Biochemist: The target is a ProQ/FINO family protein from Betaproteobacteria, possibly a single domain of it: MKPNTETALGAALKSAVQSLSKKKQTEMIADHVYSKFDVFRQFRPLALGIHESLIAALPQFDSTLISRVVANHCRKPRYVKSLARGGKRFDLANKPVGEVSAEEKKAAEQMSAPKPAPAPADAAPAEPAGDAAE

The starting binder is a nanobody: EVQLVESGGGVVQPGGSLRLSCAASGFISRIDKMYWYRQAAGIERELIASIDVGIIPEYADSVKGRFTISRDNSENTMYLQMNSLRAEDTGLYYCVKENFDPNRNSVEKDVWGQGTLVTVSS

Modelled complex:
């Protein structure tokens, strides 16, 4: 019988990850999440509390940074548009487990409305909307 | 709803320094991303600095090396240290907070303060 609270290899991997800059750790988490979970790749509305499910699934990563990755995903226009469409919410196994509320749908509709194109004689640096995937 | 109040603006000569503060009326999670924007007359608001997870700063090229964003560990106050100020830094400076509910996975309009005026003139 084998205790698995923490193994030497698991502790070493966690320590090595934590020695990286927070930015690099966040990028690693995002790459892992998009590689592993269809619900993120498909930009479906996520189950309430999905960050807790991710933290449990990814114990090698800092929980605060996991929550940041979820926040970054949820700011993306494609995710906001999925909330604006409404419908079901999906868990990490891509199974329906709830619904987008009418209030959430309305808020997302307001945020996803088209905006006029800005004047291009660029007087200020462009703000990157997010530096996630390239 | 959290409210943000900026302070520390004023009139300063070129080359001078100012420290802006942004006080929040309530709890701000460590995962909330926070920003400083500025708006000069006749120009759209410009993102000049952001801080992720309280410790990952990013800056617009126009302020890099001169401005430093920070957030205290109580999570209720953000700062912008502005050094080597120039006339082009004149404007209204806004503190902004990401409005994200991690339990609902929803983003709403960011929370904006009312701004603090910085004037750089001799």
């Amino acid at each position: 019988m084998k205790p698995n609270t923490e193994t030497a290899l698991g502790a070493a991997l966690k320590s090595a990850v934590q020695s990286l800059s927070k930015k690099k750790q966040t990028e690693m988490i995002a790459d892992h999440v998009y590689s592993k979970f269809d619900v993120f790749r498909q930009f479906r509305p996520l189950a309430l509390g999905i960050h807790e499910s991710l933290i449990a699934a990814l114990p090698q990563f800092d929980s605060t940074l996991i929550s940041r990755v979820v926040a970054n995903h949820c700011r993306k226009p494609r995710y906001v548009k999925s909330l604006a469409r409404g419908g079901k919410r999906f868990d990490l196994a891509n199974k329906p487990v709830g619904e987008v509320s009418a209030e959430e749908k309305k808020a997302a509709e307001q945020m996803s409305a088209p905006k006029p194109a800005p004047a291009p004689a660029d007087a200020a640096p462009a703000e990157p909307a997010g530096d996630a995937a390239e | 709803e959290v409210q943000l109040v900026e302070s520390g603006g004023g009139v300063v000569q070129p080359g001078g320094s100012l420290r802006l503060s942004c006080a929040a009326s309530g709890f701000i999670s460590r995962i909330d991303k926070m920003y400083w924007y500025r708006q000069a007359a006749g120009i759209e608001r410009e993102l000049i600095a952001s801080i992720d997870v309280g410790i990952i700063p990013e800056y617009a090229d126009s302020v890099k090396g001169r401005f430093t964003i920070s957030r205290d560990n109580s999570e209720n106050t953000m700062y912008l240290q502005m050094n080597s100020l120039r006339a082009e830094d004149t404007g209204l400076y806004y503190c902004v907070k990401e409005n994200f509910d991690p339990n609902r996975n929803s983003v709403e309009k960011d929370v904006w303060g009312q701004g603090t005026l910085v004037t750089v003139s001799s």

Where does it sit?

Structural biologist: On a largely helical surface. Numbering sequentially along each chain, CDR1 meets target S67 and R68, and CDR2 meets K22, L65 and R68. CDR3 covers the target helix from R68 to R75 and reaches the L46 to L48 loop, R89 and E104. All structures and binding outcomes here are computed, and none is confirmed by measurement. Each step is compared with the parent, the best design so far.

Biochemist: After I31L+R104T, how well does the nanobody bind?

Structural biologist: Less well, the prediction says. In the parent, CDR1's I31 rests against target S67, its backbone hydrogen-bonded to R68. CDR3's R104 lies against target L48, forms a salt bridge with E104 and bonds to R89 through its backbone. The variant cannot be placed reliably, and neither change can be singled out.

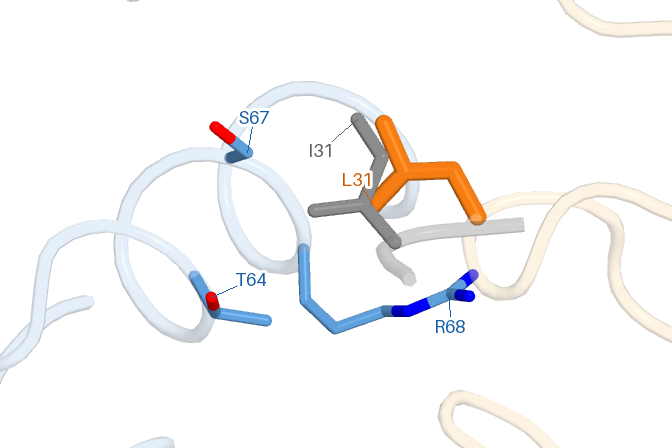
I31L beside target T64, S67 and R68, with the old side chain gray, the new one orange and target residues blue. These views use one predicted model apiece and draw its polar contacts as dashes; the text follows the consensus of the predictions, so the two can differ.

Biochemist: Verdict on E98D+R104Y?

Structural biologist: Predicted to be detrimental. CDR3's E98 forms salt bridges with target R68 and R75. The shorter aspartate may reach them poorly, while tyrosine cannot supply R104's charge opposite target E104. Either could matter, but the variant's pose is too uncertain to tell.

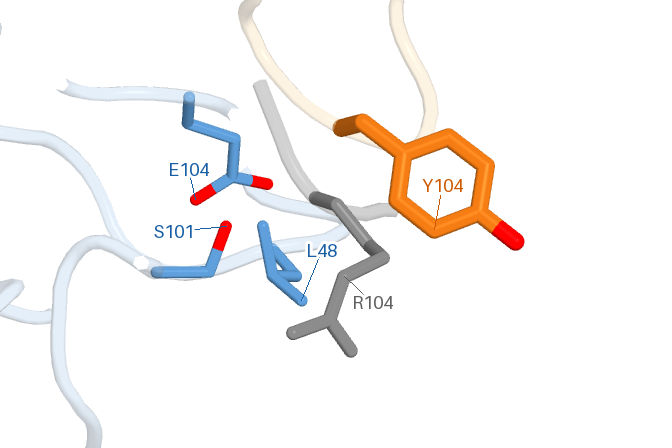
R104Y with target L48, S101 and E104.

Biochemist: Does I55L+S106T make it stick better?

Structural biologist: Yes, predicted binding improves, and this becomes the parent. In CDR2, leucine gives up I55's contact with target K22. In CDR3, threonine packs against target E104 where serine had no lasting contact, perhaps thanks to its extra methyl group. The binder also shifts, and its N105 trades a hydrogen bond to target L46 for a backbone bond to Y79.

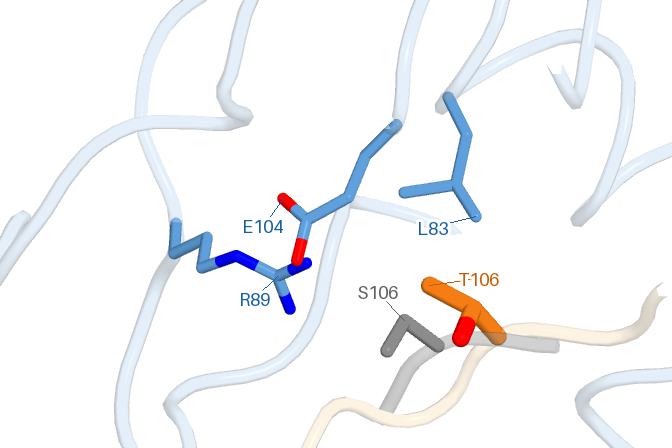
S106T with target L83, R89 and E104.

Biochemist: How well does it bind after V107E+D110Y?

Structural biologist: Far less well, by prediction. In the parent's CDR3, V107 leans on target R75 and D110 pairs with that arginine's charge. The changes put an acid at a packing position and remove the acid from a salt bridge. Both are plausible costs, though no dependable pose emerges.

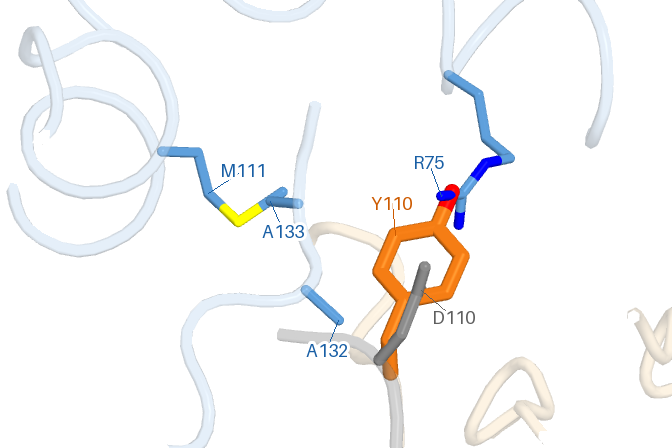
D110Y laid onto the parent's pose, near target R75 and M111.

Biochemist: Verdict on E98Q?

Structural biologist: Strongly detrimental in the prediction. Glutamine keeps roughly the shape of E98 but cannot form its salt bridges with target R68 and R75. The new contacts are unresolved, but I infer that removing this charge with nothing to compensate is costly.

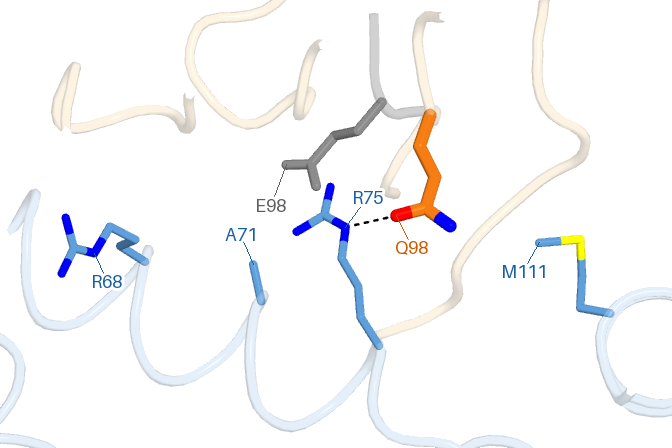
E98Q with target R68, A71 and R75.

Biochemist: Does D52Q+T106H improve its hold?

Structural biologist: No, modelled binding gets much worse. CDR2's D52 sits against target R68, and binder T106 against target E104. Glutamine removes a negative charge near an arginine, and histidine may fit poorly in threonine's place. Without a trustworthy pose, both remain guesses.

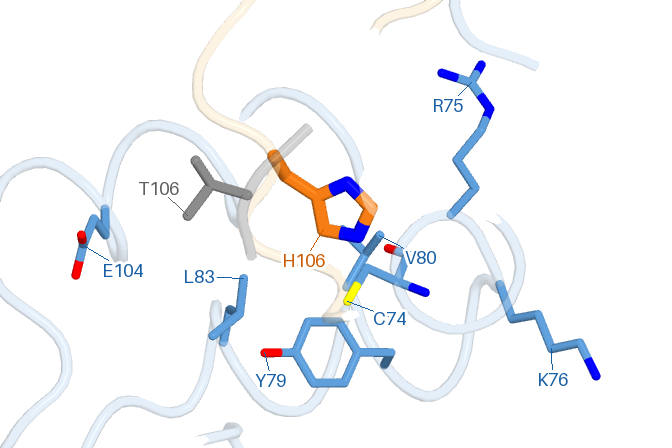
T106H laid onto the parent's pose, near target Y79, V80, L83 and E104.

Biochemist: After E108G, how well does it bind?

Structural biologist: It is expected to bind better, so G108 joins the parent. This CDR3 position only grazes target M111 before and after, so the contacts don't explain the gain. Shedding a charge or freeing the backbone might help.

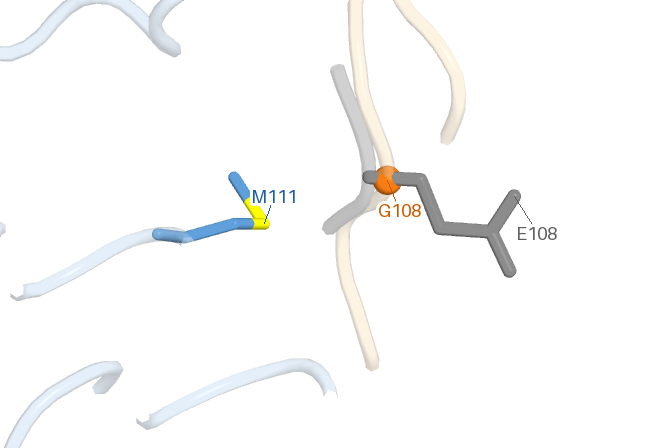
E108G beside target M111.

Biochemist: Verdict on N105G?

Structural biologist: Predicted to be very detrimental. CDR3's N105 nestles against target L46 and C74, hydrogen-bonds to the backbone of A47, and uses its own backbone to bond to Y79. Glycine removes the side chain and adds flexibility, probably loosening an anchor for the loop. The variant has no reliable placement.

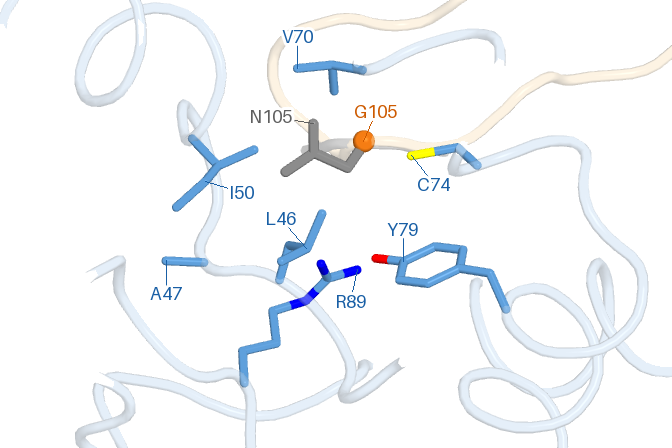
N105G with target L46, A47, C74 and Y79.

Biochemist: Does R104L make it stick better?

Structural biologist: No, computed binding is far worse. Leucine could in principle still pack against target L48, and it removes a positive charge close to target R89, but it cannot pair with target E104. Although the pose is uncertain, this lone change suggests that arginine's contributions outweigh any repulsion.

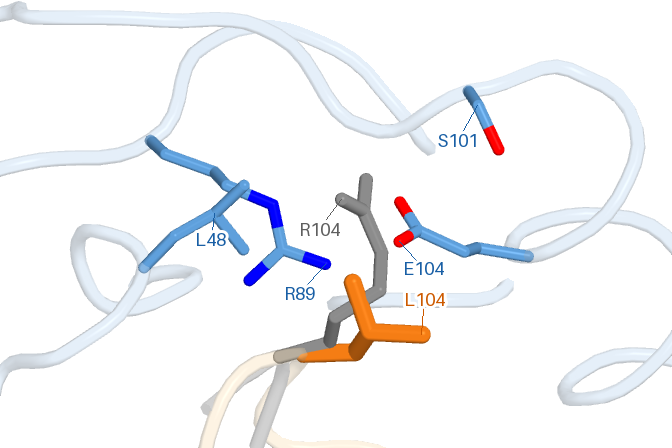
R104L with target L48, R89 and E104.

Biochemist: How well does it bind with R30S+R104T?

Structural biologist: Much less well, according to the prediction. Position 30 in CDR1 just brushes target T64 either way. Binder T104 keeps the contact with target L48 and the backbone bond to R89, but the salt bridge to E104 goes. As the binder shifts, its Y35 gains a hydrogen bond to target R75, its N105 switches from target Y79 to L46, and its V107 leaves target M111. The lost bridge is the likeliest cause, consistent with R104L.

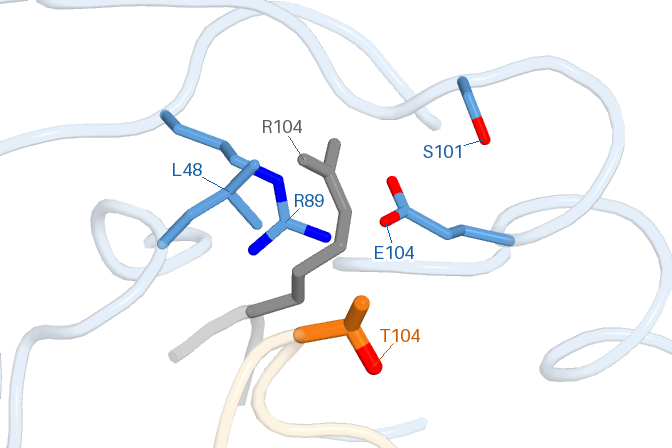
R104T with target L48, R89 and E104.

Biochemist: Verdict on P102L+V107F?

Structural biologist: Beneficial in the prediction, and both CDR3 changes carry forward. Leucine replaces P102's backbone hydrogen bond to target H51 with packing against H51 and S67. Where valine touched target R75 and M111, phenylalanine spreads over A71, C74 and R75. In the adjusted pose, binder F100 meets target V70 and binder N103 bonds to the backbone of target G49, while binder N105 loses its bond to target Y79. Larger hydrophobic side chains seem to cover this surface better, though the credit cannot be divided.

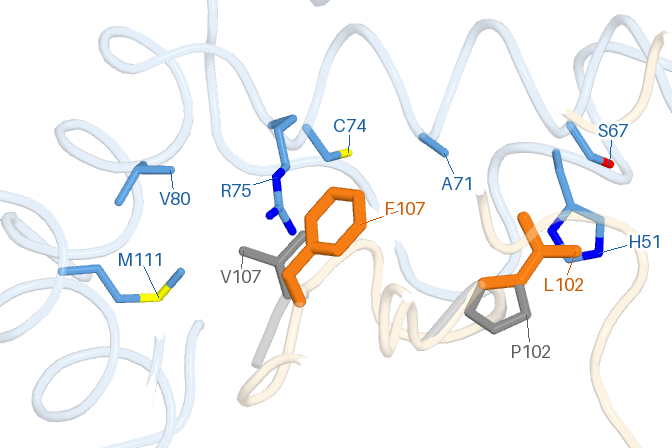
V107F and P102L with target H51, S67, A71, C74 and R75.

Biochemist: Does E98W+T106Y strengthen binding?

Structural biologist: No, predicted binding stays roughly where it was, and the parent is kept. Tryptophan exchanges E98's salt bridge to target R68 for packing against A71 and R75. Tyrosine retains the contact with target E104 and adds A107. The pose moves, creating salt bridges from binder D52 to target R68 and from binder R104 to target E103. Binder R104's charge also moves away from target R89, while binder I31 loses its backbone bond to target R68. The gains may offset the missing acid in a way that E98Q could not.

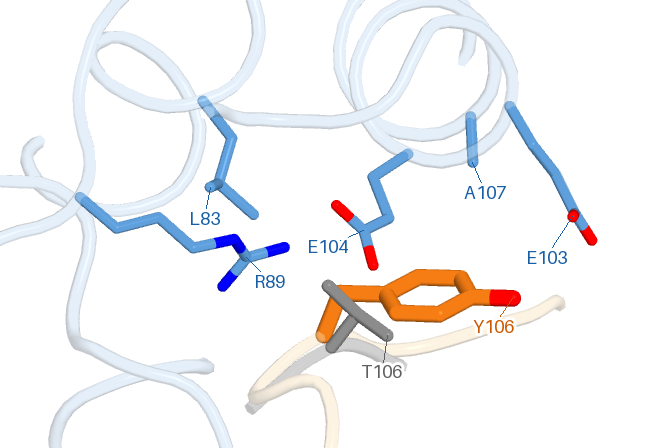
T106Y with target E103, E104 and A107.

Biochemist: After L55I, how well does it bind?

Structural biologist: About as well, by prediction, so L55 stays. Isoleucine regains target K22, where leucine had no stable contact. Binder D52 also pairs with target R68 and binder V53 meets target L65, yet these additions bring no clear benefit. That hints that S106T drove the gain from I55L+S106T, although the background now differs.

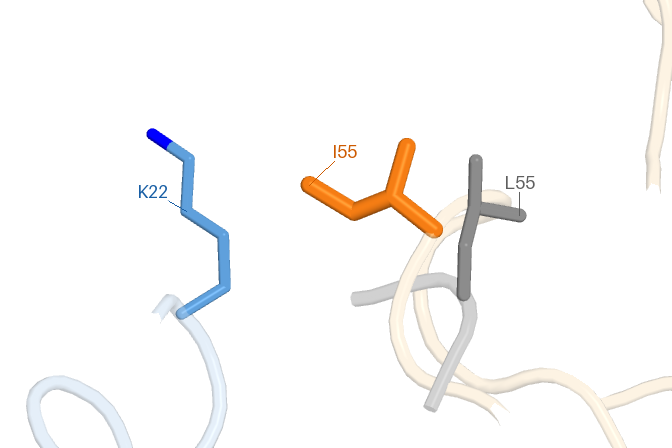
L55I beside target K22.

Biochemist: Verdict on R104F+D110E?

Structural biologist: Computed to be strongly detrimental. Phenylalanine lies against target L48 and E104, but lacks arginine's salt bridge and the backbone bond to target R89. Glutamate keeps D110's charge yet loses its bridge to target R75, so length may matter there. The binder shifts, and its N103 lets go of target G49. Either change could contribute.

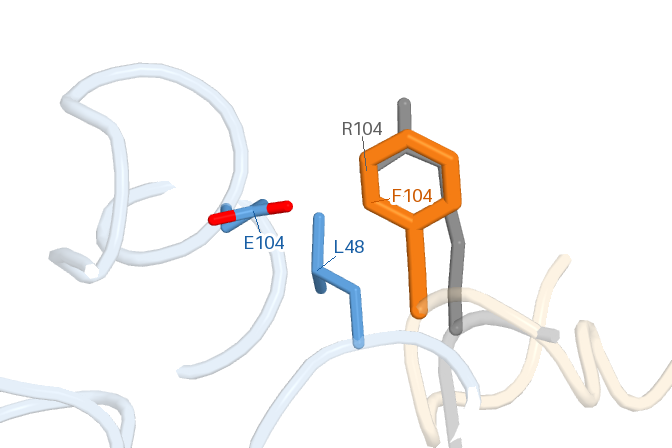
R104F with target L48 and E104.

Biochemist: Does I56P make it stick better?

Structural biologist: Yes, modelled binding improves, and the change is kept. CDR2's I56 touched target K22 and K23, while proline touches only K23. But the binder resettles: its V53 meets target L65, its G54 backbone hydrogen-bonds to target T26, and its L55 packs against target K23. Proline's restricted backbone may hold the loop in a shape that helps its neighbors.

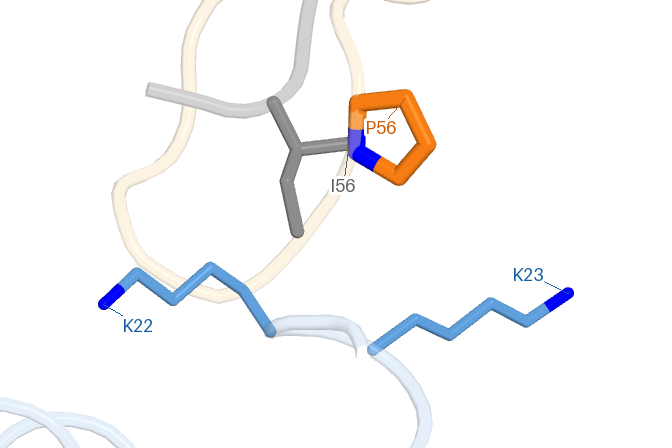
I56P with target K22 and K23.

Biochemist: Which design ranks highest overall?

Structural biologist: The one carrying I55L+I56P+P102L+S106T+V107F+E108G. It is predicted to bind far better than the start, with a confidently modelled interface. Its sequence is: EVQLVESGGGVVQPGGSLRLSCAASGFISRIDKMYWYRQAAGIERELIASIDVGLPPEYADSVKGRFTISRDNSENTMYLQMNSLRAEDTGLYYCVKENFDLNRNTFGKDVWGQGTLVTVSS

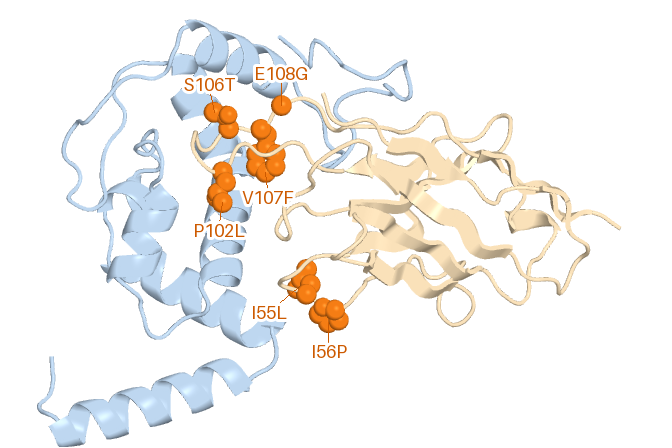
The final complex, with the target pale blue, the binder pale orange and side chains that differ from the start as orange spheres.

Biochemist: What does this target want from a binder?

Structural biologist: The predictions favor an interface carried mainly by CDR3. Hydrophobic F100, L102 and F107 cover the target helix from S67 to R75. Around them, binder N105 hydrogen-bonds to the backbone of target L46 and A47, binder R104 and T106 engage target E104, and the binder's acidic E98 and D110 meet target R75, with E98 also reaching R68. Glycine is preferred over glutamate at binder position 108. Outside CDR3, binder I31 and V53 pack around target T64 to R68, and P56 appears to settle CDR2 against target K23 and T26.

They disfavor replacing the binder's R104, stripping N105 of its side chain, or neutralizing E98 without compensating contacts. An acid at binder position 107 and replacements for I31, D52 or D110 also look risky, though that evidence comes only from paired changes.